# Mutating a nanobody against FeoA

The target was FeoA from Methanobacteriaceae, a member of a family of small proteins associated with ferrous iron uptake.

Target sequence: MTTVNDLKPGETGIVKRHKVKGSLGKHLKEMGLVNGTPIKLERVAPLGYPVEIRIQGFSLALRKEEAESIELE

Starting nanobody: QVQLQESGGGLVQAGGSLRLSCAASGRTISRFVMGWYRQAPGKEREFVATINILGIPIYADSVKGRFTISRDNAKNTVYLQMNSLKPEDTAVYYCAAGDLDDDDDDDDDGDEMNYWGQGTQVTVSS

Co-folded model of the target and the binder:
Amino acid sequence: MTTVNDLKPGETGIVKRHKVKGSLGKHLKEMGLVNGTPIKLERVAPLGYPVEIRIQGFSLALRKEEAESIELE
Amino acid sequence: QVQLQESGGGLVQAGGSLRLSCAASGRTISRFVMGWYRQAPGKEREFVATINILGIPIYADSVKGRFTISRDNAKNTVYLQMNSLKPEDTAVYYCAAGDLDDDDDDDDDGDEMNYWGQGTQVTVSS
Repeated sequence: MTTVNDLKPGETGIVKRHKVKGSLGKHLKEMGLVNGTPIKLERVAPLGYPVEIRIQGFSLALRKEEAESIELE
Repeated sequence: QVQLQESGGGLVQAGGSLRLSCAASGRTISRFVMGWYRQAPGKEREFVATINILGIPIYADSVKGRFTISRDNAKNTVYLQMNSLKPEDTAVYYCAAGDLDDDDDDDDDGDEMNYWGQGTQVTVSS
């Protein structure tokens, strides 16, 4: 199973599905993060997390658990 | 439950344009993320575009700059304007909807898009 955690900075993945819980999960869906959406890993914080992803015009930081919950194709 | 019906498909020459419509009934689409997907013969279904409840779109790289998704909540309809069409755009195009108020995530498939139309054929000739 491949997740956002498997991306390196600069790499793009295609969302297969995500199980991000709580308000962030709802916000991701509200922003249009659905099956097939392309995302890019922009950068990784010095301690490995959070990681910053980009969704065409939006960037957001993900904690380890959140990044693990986004399955890629 | 929402029902989705696509229309506007057809045969068009490369470089041409088509506008697809997706009429929704049963429920208003104001709280749905709406999208378009496509499937060519022998290939997996492919993401084309989504548009959120605020009207902000996301596009697949292969269509960015050529396709425009829009929504008209008053008409309960979503559109896909397709310009500069290429033979590789040939596919059945499906309208899809994801209900933002659905908190049920208890299954293994985790699909965000849970309502689908029956599809409309787009054929782009060279």

The target's site included a basic stretch from Lys16 to Lys19, a helix carrying Lys26, Lys29, Glu30 and Met31, a loop from Gly32 to Asn35, and neighbouring strands. All structures and outcomes here were computed, not measured.

Each step mutated the parent, the best design up to that point. Residues belong to the binder unless marked as the target's, and numbering is sequential along each chain, not by an antibody scheme.

## Step 1: Asp99→Ile

The Asp99→Ile variant showed reduced predicted binding and was dropped. In CDR3, Asp99 had hydrogen-bonded through its backbone to target Lys29. Isoleucine keeps those backbone atoms, so it may have disturbed the loop's shape, but the variant could not be placed reliably enough to tell.

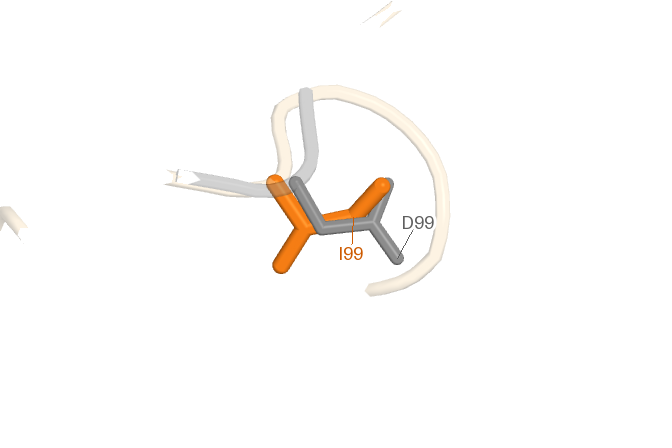
Asp99→Ile, with the old side chain gray and the new one orange; target residues, blue in close-ups, are too distant to appear here. Throughout, dashed lines are the polar contacts of just the one model drawn; some don't hold up in repeat predictions, and the text doesn't count them.

## Step 2: Ile58→Phe, Gly110→Asp, Glu112→Ser

Against the parent, Ile58→Phe with Gly110→Asp and Glu112→Ser ranked worse in the prediction. Ile58 had rested against target Gly32, Thr37, Ile55 and Gln56, while Glu112 hydrogen-bonded to target His18, Lys29 and Asn35. Serine may have been too short to replace glutamate, but the uncertain complex left the cause open. The parent stayed.

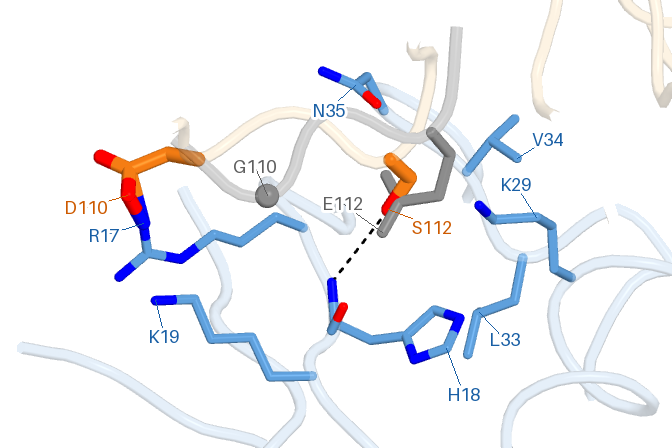
Glu112→Ser and Gly110→Asp, with target Arg17, His18, Lys29 and Asn35.

## Step 3: Asp108→Trp, Asp111→Glu, Met113→Tyr

Compared with the parent, the binder carrying Asp108→Trp, Asp111→Glu and Met113→Tyr lost predicted affinity and was set aside. Asp111 had hydrogen-bonded to target Asn35, and Met113 had leaned on target Val34. Larger side chains could have crowded CDR3, though no dependable structure confirmed this.

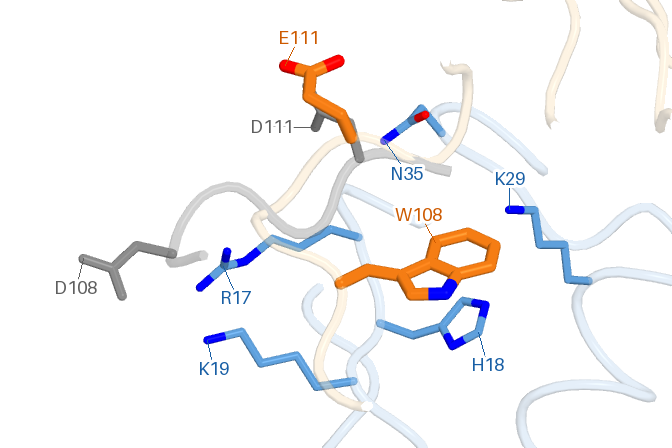
Asp108→Trp and Asp111→Glu laid onto the parent's pose, near target Arg17, Lys19 and Asn35.

## Step 4: Arg31→Ile, Leu54→Tyr, Asp111→Gly

The variant combining Arg31→Ile, Leu54→Tyr and Asp111→Gly made a large gain in computed affinity and became the parent. In CDR2, Tyr54 lay against target Glu30 and Met31, where leucine had made no lasting contact. Gly111 traded aspartate's hydrogen bond for backbone bonds to target His18 and Asn35, suggesting that losing the side chain let CDR3 approach more closely. Asp109 also gained contacts with target Arg17 and Asn35, while Ile31 stayed clear of the target. This step alone could not divide the credit.

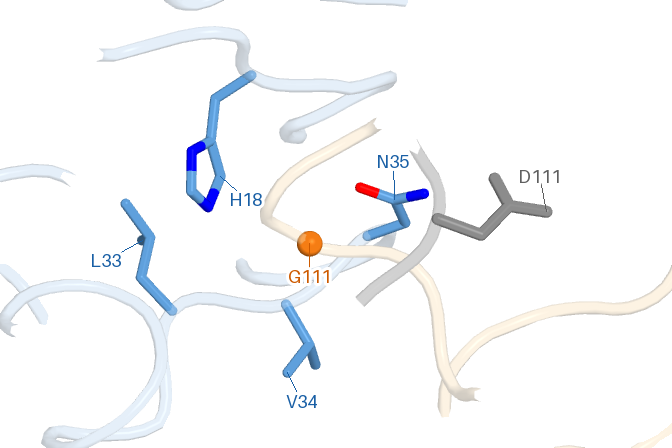
Asp111→Gly, with the old binder laid onto the new pose beside target His18, Leu33, Val34 and Asn35.

## Step 5: Val33→Asp

The predicted affinity conferred by Val33→Asp trailed the parent's by far, so valine stayed. This CDR1 residue had sat against target Glu30. The variant had no trustworthy placement, but a carboxylate here would plausibly repel the glutamate and be costly to strip of water.

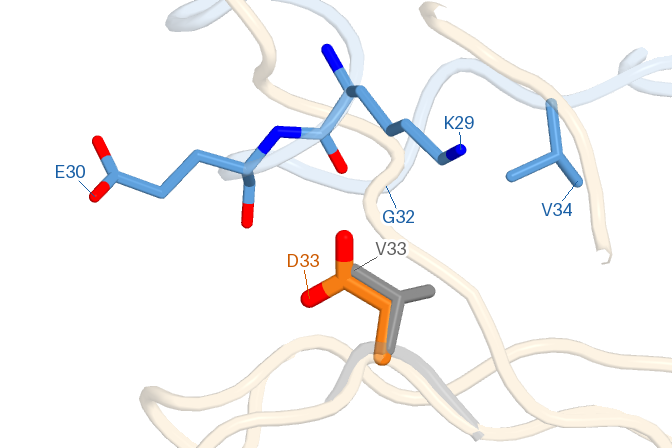
Val33→Asp laid onto the parent's pose, with target Lys29, Glu30, Gly32 and Val34.

## Step 6: Gly98→Arg, Leu100→Val

Modelled binding strength with Gly98→Arg and Leu100→Val seemed higher than the parent's, and both were carried forward. Val100 kept leucine's contact with target Glu30 but not with target Lys29, while Arg98 brought a like charge close to that lysine. Val33 took over from Ile58 in touching target Gly32. These contacts did not readily explain the gain.

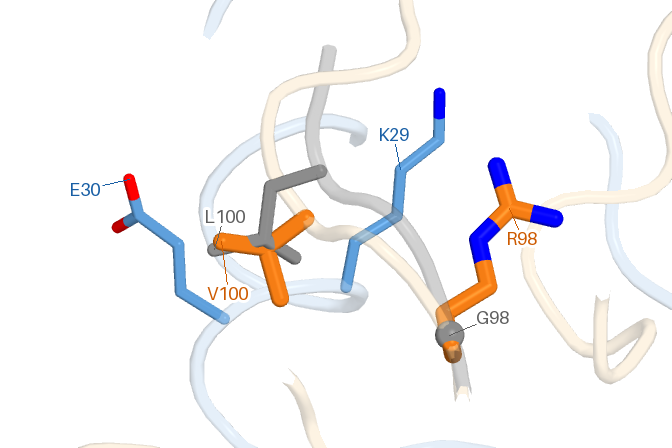
Leu100→Val and Gly98→Arg beside target Lys29 and Glu30.

## Step 7: Tyr54→Arg, Asp107→Arg, Asp109→Ser

The variant with Tyr54→Arg, Asp107→Arg and Asp109→Ser showed sharply reduced predicted binding and was discarded. Position 54 lost its hold on target Met31. Asp109 had touched target Arg17 and hydrogen-bonded to target His18 and Asn35, whereas serine only grazed the histidine. Removing acids beside a basic stretch may have added to the cost.

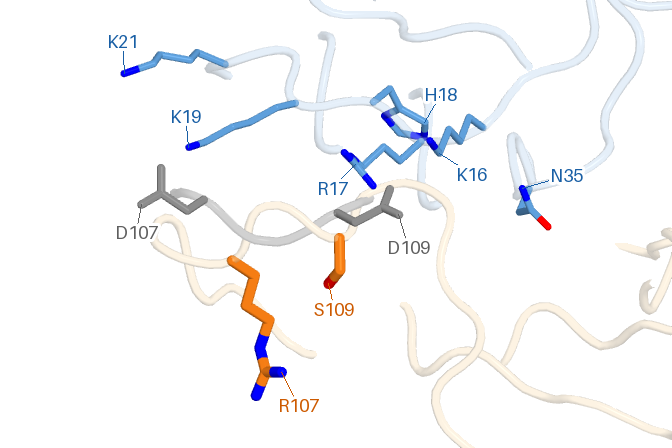
Asp109→Ser and Asp107→Arg, with target Arg17, His18, Lys19 and Asn35.

## Step 8: Gly111→Met

Set against the parent, Gly111→Met was predicted to be far worse, and glycine was kept. Methionine reached target His18, Lys29, Leu33 and Val34, yet the backbone bond to target His18 disappeared, as did Asp109's bond to target Asn35. Extra packing apparently could not repay the disruption of these hydrogen bonds, which depend on close, precise geometry.

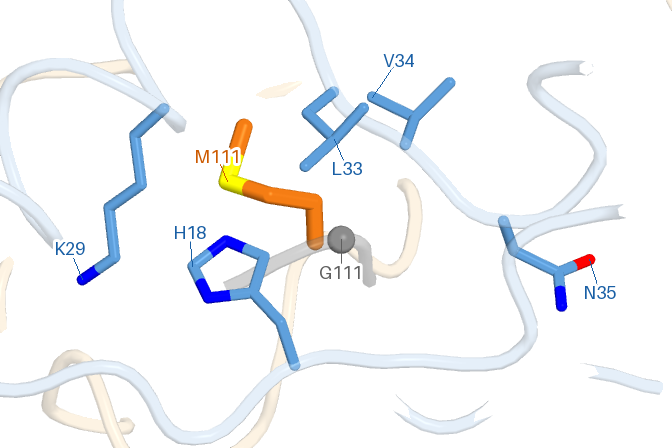
Gly111→Met among target His18, Lys29, Leu33, Val34 and Asn35.

## Step 9: Ile53→Ser, Tyr59→Arg, Gly111→Tyr

Relative to the parent, the binder carrying Ile53→Ser, Tyr59→Arg and Gly111→Tyr showed a large loss of expected affinity and was dropped. Ser53 gave up isoleucine's contact with target Glu30, while Arg59 preserved the backbone bond to target Gln56. Tyr111 added packing, but both it and Asp109 lacked the parent's hydrogen bonds to target His18, echoing the trade seen with methionine.

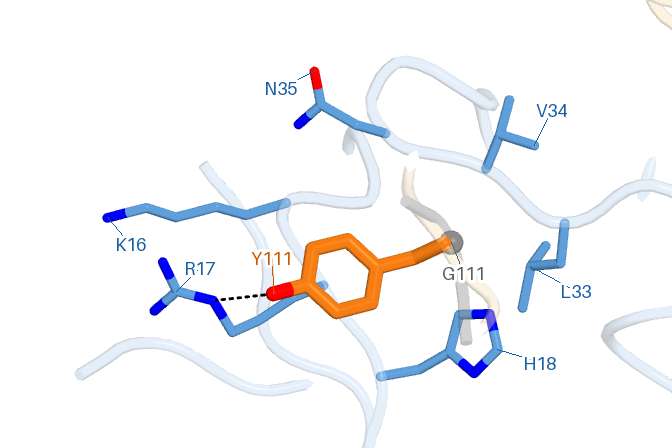
Gly111→Tyr, with target Arg17, His18, Val34 and Asn35.

## Step 10: Tyr54→Ile

Variant Tyr54→Ile registered a loss in predicted affinity, so tyrosine remained. Isoleucine did not maintain contact with target Met31, and neighbouring Ile53 came away from target Glu30. New contacts from Phe47 and Thr50 evidently did not compensate. This isolated mutation suggested that tyrosine's long, flat side chain reached the helix better than a branched aliphatic one.

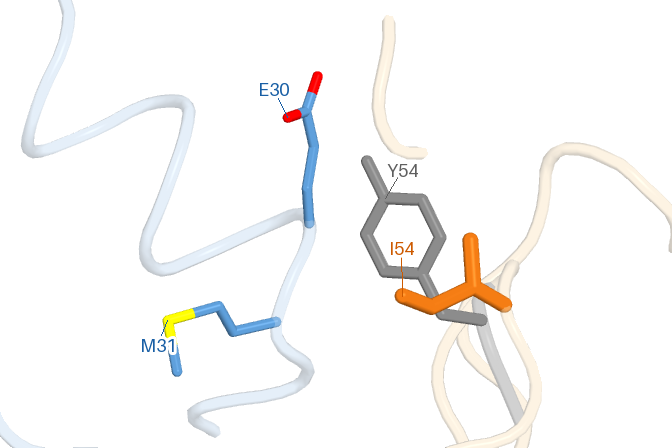
Tyr54→Ile beside target Glu30 and Met31.

## Step 11: Ile53→Val, Arg98→Trp

The computed affinity conferred by Ile53→Val and Arg98→Trp fell far below the parent's, and neither was kept. Trp98 removed the like-charge pairing and settled on target Lys29 and Val34. However, Asp109 and Gly111 lost their hydrogen bonds to target His18, and the shorter Val53 only brushed target Glu30. The bulky indole may have displaced CDR3.

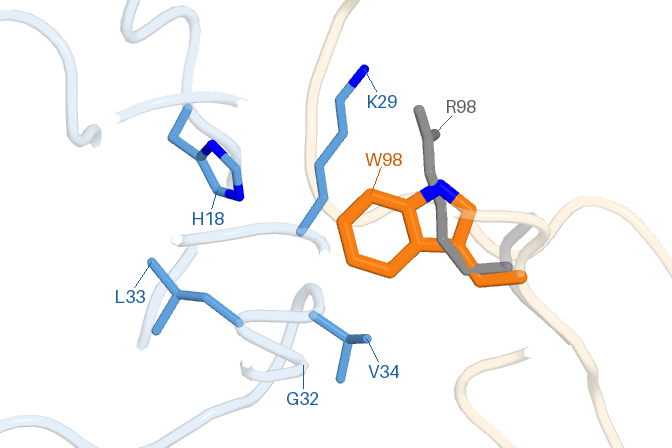
Arg98→Trp, with target His18, Lys29 and Val34.

## Step 12: Asn52→Asp, Gly110→Ala

Predicted binding strength with Asn52→Asp and Gly110→Ala seemed much lower than for the parent, which was retained. Asn52 had hydrogen-bonded to the backbone of target Met31; aspartate, lacking the amide donor, did not. Ala110 kept its backbone bond to target His18 and added packing. Ile53, Tyr54 and Ile58 all lost contacts, pointing tentatively to CDR2 as the trouble.

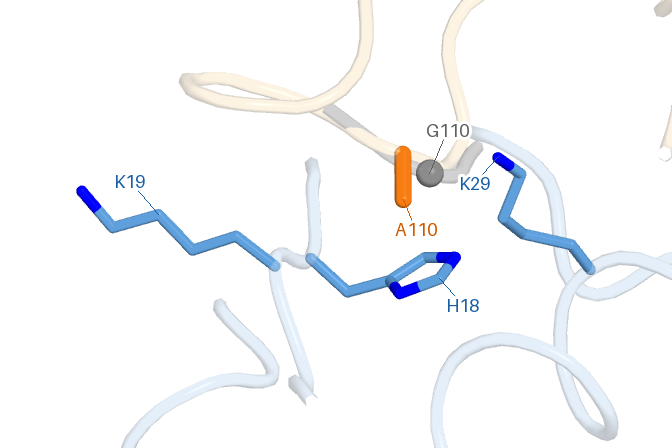
Gly110→Ala near target His18, Lys19 and Lys29.

## Step 13: Thr50→Trp, Gly111→Thr

The variant with Thr50→Trp and Gly111→Thr showed greatly reduced modelled binding and was set aside. Thr50 had nestled against target Val34, and Gly111 had bonded to target His18 and Asn35. Added bulk at either position might have obstructed that close approach, but the variant's arrangement remained uncertain.

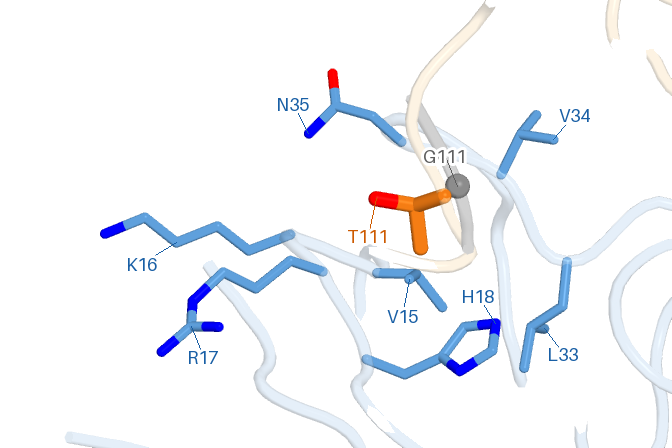
Gly111→Thr, with target Arg17, His18, Val34 and Asn35.

## Step 14: Ile58→His, Tyr59→Thr

With the parent as reference, Ile58→His plus Tyr59→Thr ranked far worse in the prediction and went no further. Position 58 shifted from target Thr37 and Ile55 to target Pro38 and Gln56. Position 59 lost its backbone bond to that glutamine, and Tyr54 left target Met31. Polar histidine may have suited isoleucine's largely nonpolar niche poorly.

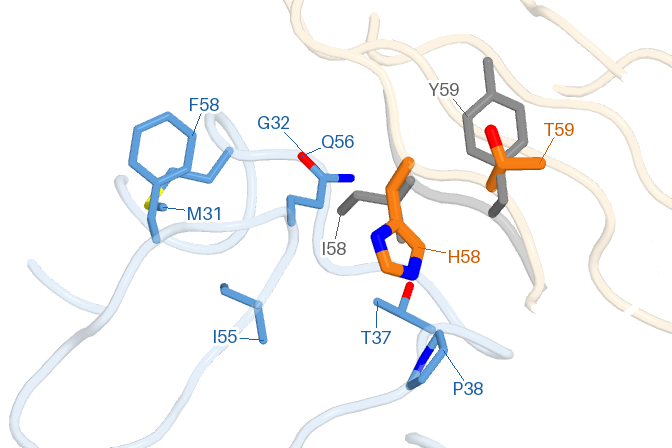
Ile58→His and Tyr59→Thr, with target Thr37, Pro38, Ile55 and Gln56.

## Step 15: Tyr54→Phe, Val100→His, Glu112→Leu

Compared with the parent, the binder carrying Tyr54→Phe, Val100→His and Glu112→Leu suffered a large loss of predicted affinity and was dropped. Tyr54 and Val100 had touched target Met31 and Glu30 respectively, while Glu112 by now only skimmed target Asn35. No reliable complex emerged, and losing tyrosine's hydroxyl could not be separated from the other changes.

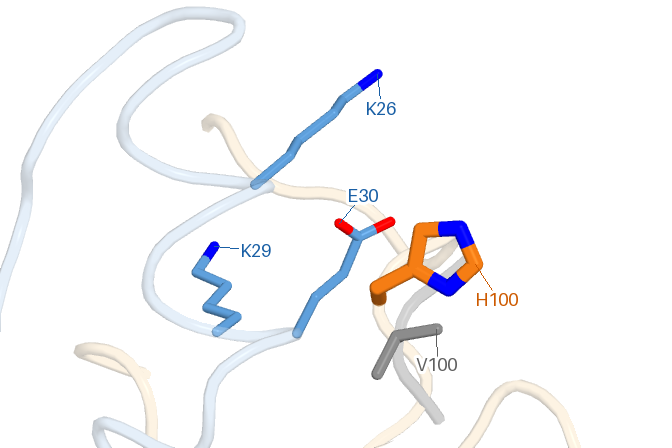
Val100→His beside target Lys26, Lys29 and Glu30.

## Step 16: Val100→Arg, Asp108→Trp

The variant pairing Val100→Arg with Asp108→Trp registered a steep loss in computed affinity, leaving the parent in place. Val100 had rested on target Glu30, and Asp108 had lightly touched target His18 and Lys19. Both mutations made CDR3 less negative near a lysine-rich surface, a possible cause that the poorly defined complex could not confirm.

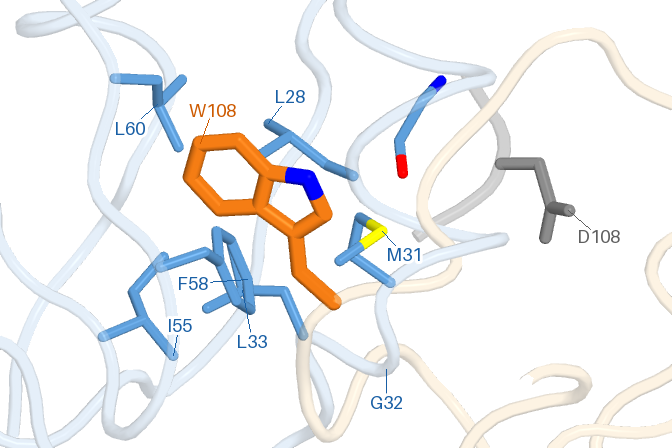
Asp108→Trp laid onto the parent's pose, with target residues including Leu28, Met31, Ile55 and Phe58.

## Step 17: Ile31→Arg

The predicted affinity conferred by Ile31→Arg exceeded the parent's, and this return to the starting residue was kept. Where isoleucine had made no lasting contact, arginine formed a salt bridge with target Glu30, apparently outweighing its nearness to target Lys26. Tyr54 also regained contact with that glutamate. In hindsight, the gain in step 4 probably came from Leu54→Tyr, Asp111→Gly or both.

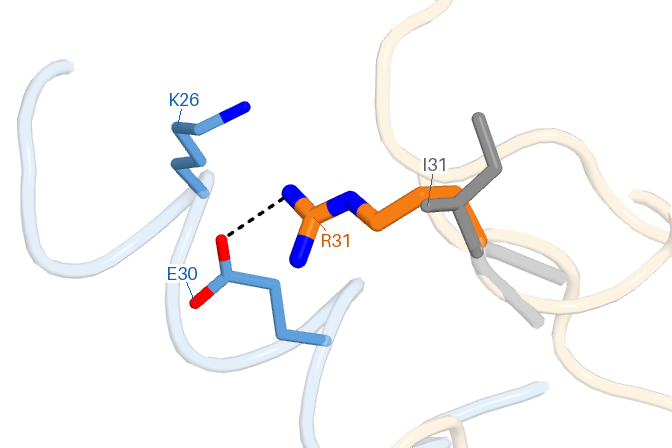
Ile31→Arg with target Lys26 and Glu30.

## The resulting design and what the predictions favor

The step 17 variant was the best overall, ranking far above the start in predicted binding. It differed from the start by Leu54→Tyr, Gly98→Arg, Leu100→Val and Asp111→Gly.

Final sequence: QVQLQESGGGLVQAGGSLRLSCAASGRTISRFVMGWYRQAPGKEREFVATINIYGIPIYADSVKGRFTISRDNAKNTVYLQMNSLKPEDTAVYYCAARDVDDDDDDDDDGGEMNYWGQGTQVTVSS

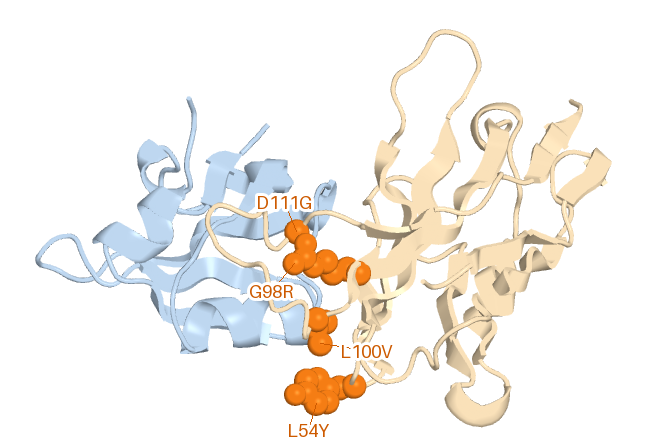
The whole final complex, with the target pale blue, the binder pale orange and side chains that differ from the start as orange spheres.

Along target His18 and Asn35, the predictions favor a close-lying CDR3, with glycine at 111 and hydrogen bonds from Asp109 and Gly110. At the target's helix, they favor tyrosine at 54, a positive arginine at 31 and a compact nonpolar residue at 33.

Evidence from combined mutations is weaker, but supports an amide at 52 and branched nonpolar side chains at 53, 58 and 100. Arg98 was favored together with Val100, although its own role remained unclear. Phe47, Thr50 and Met113 completed the modelled interface around target Val34.

The predictions argue against an acid at 33, against added bulk at 111 and, less certainly, against stripping acids from the part of CDR3 facing the target's basic stretch. Above all, they favor preserving the hydrogen bonds to target His18 and Asn35 over gaining extra packing at their expense.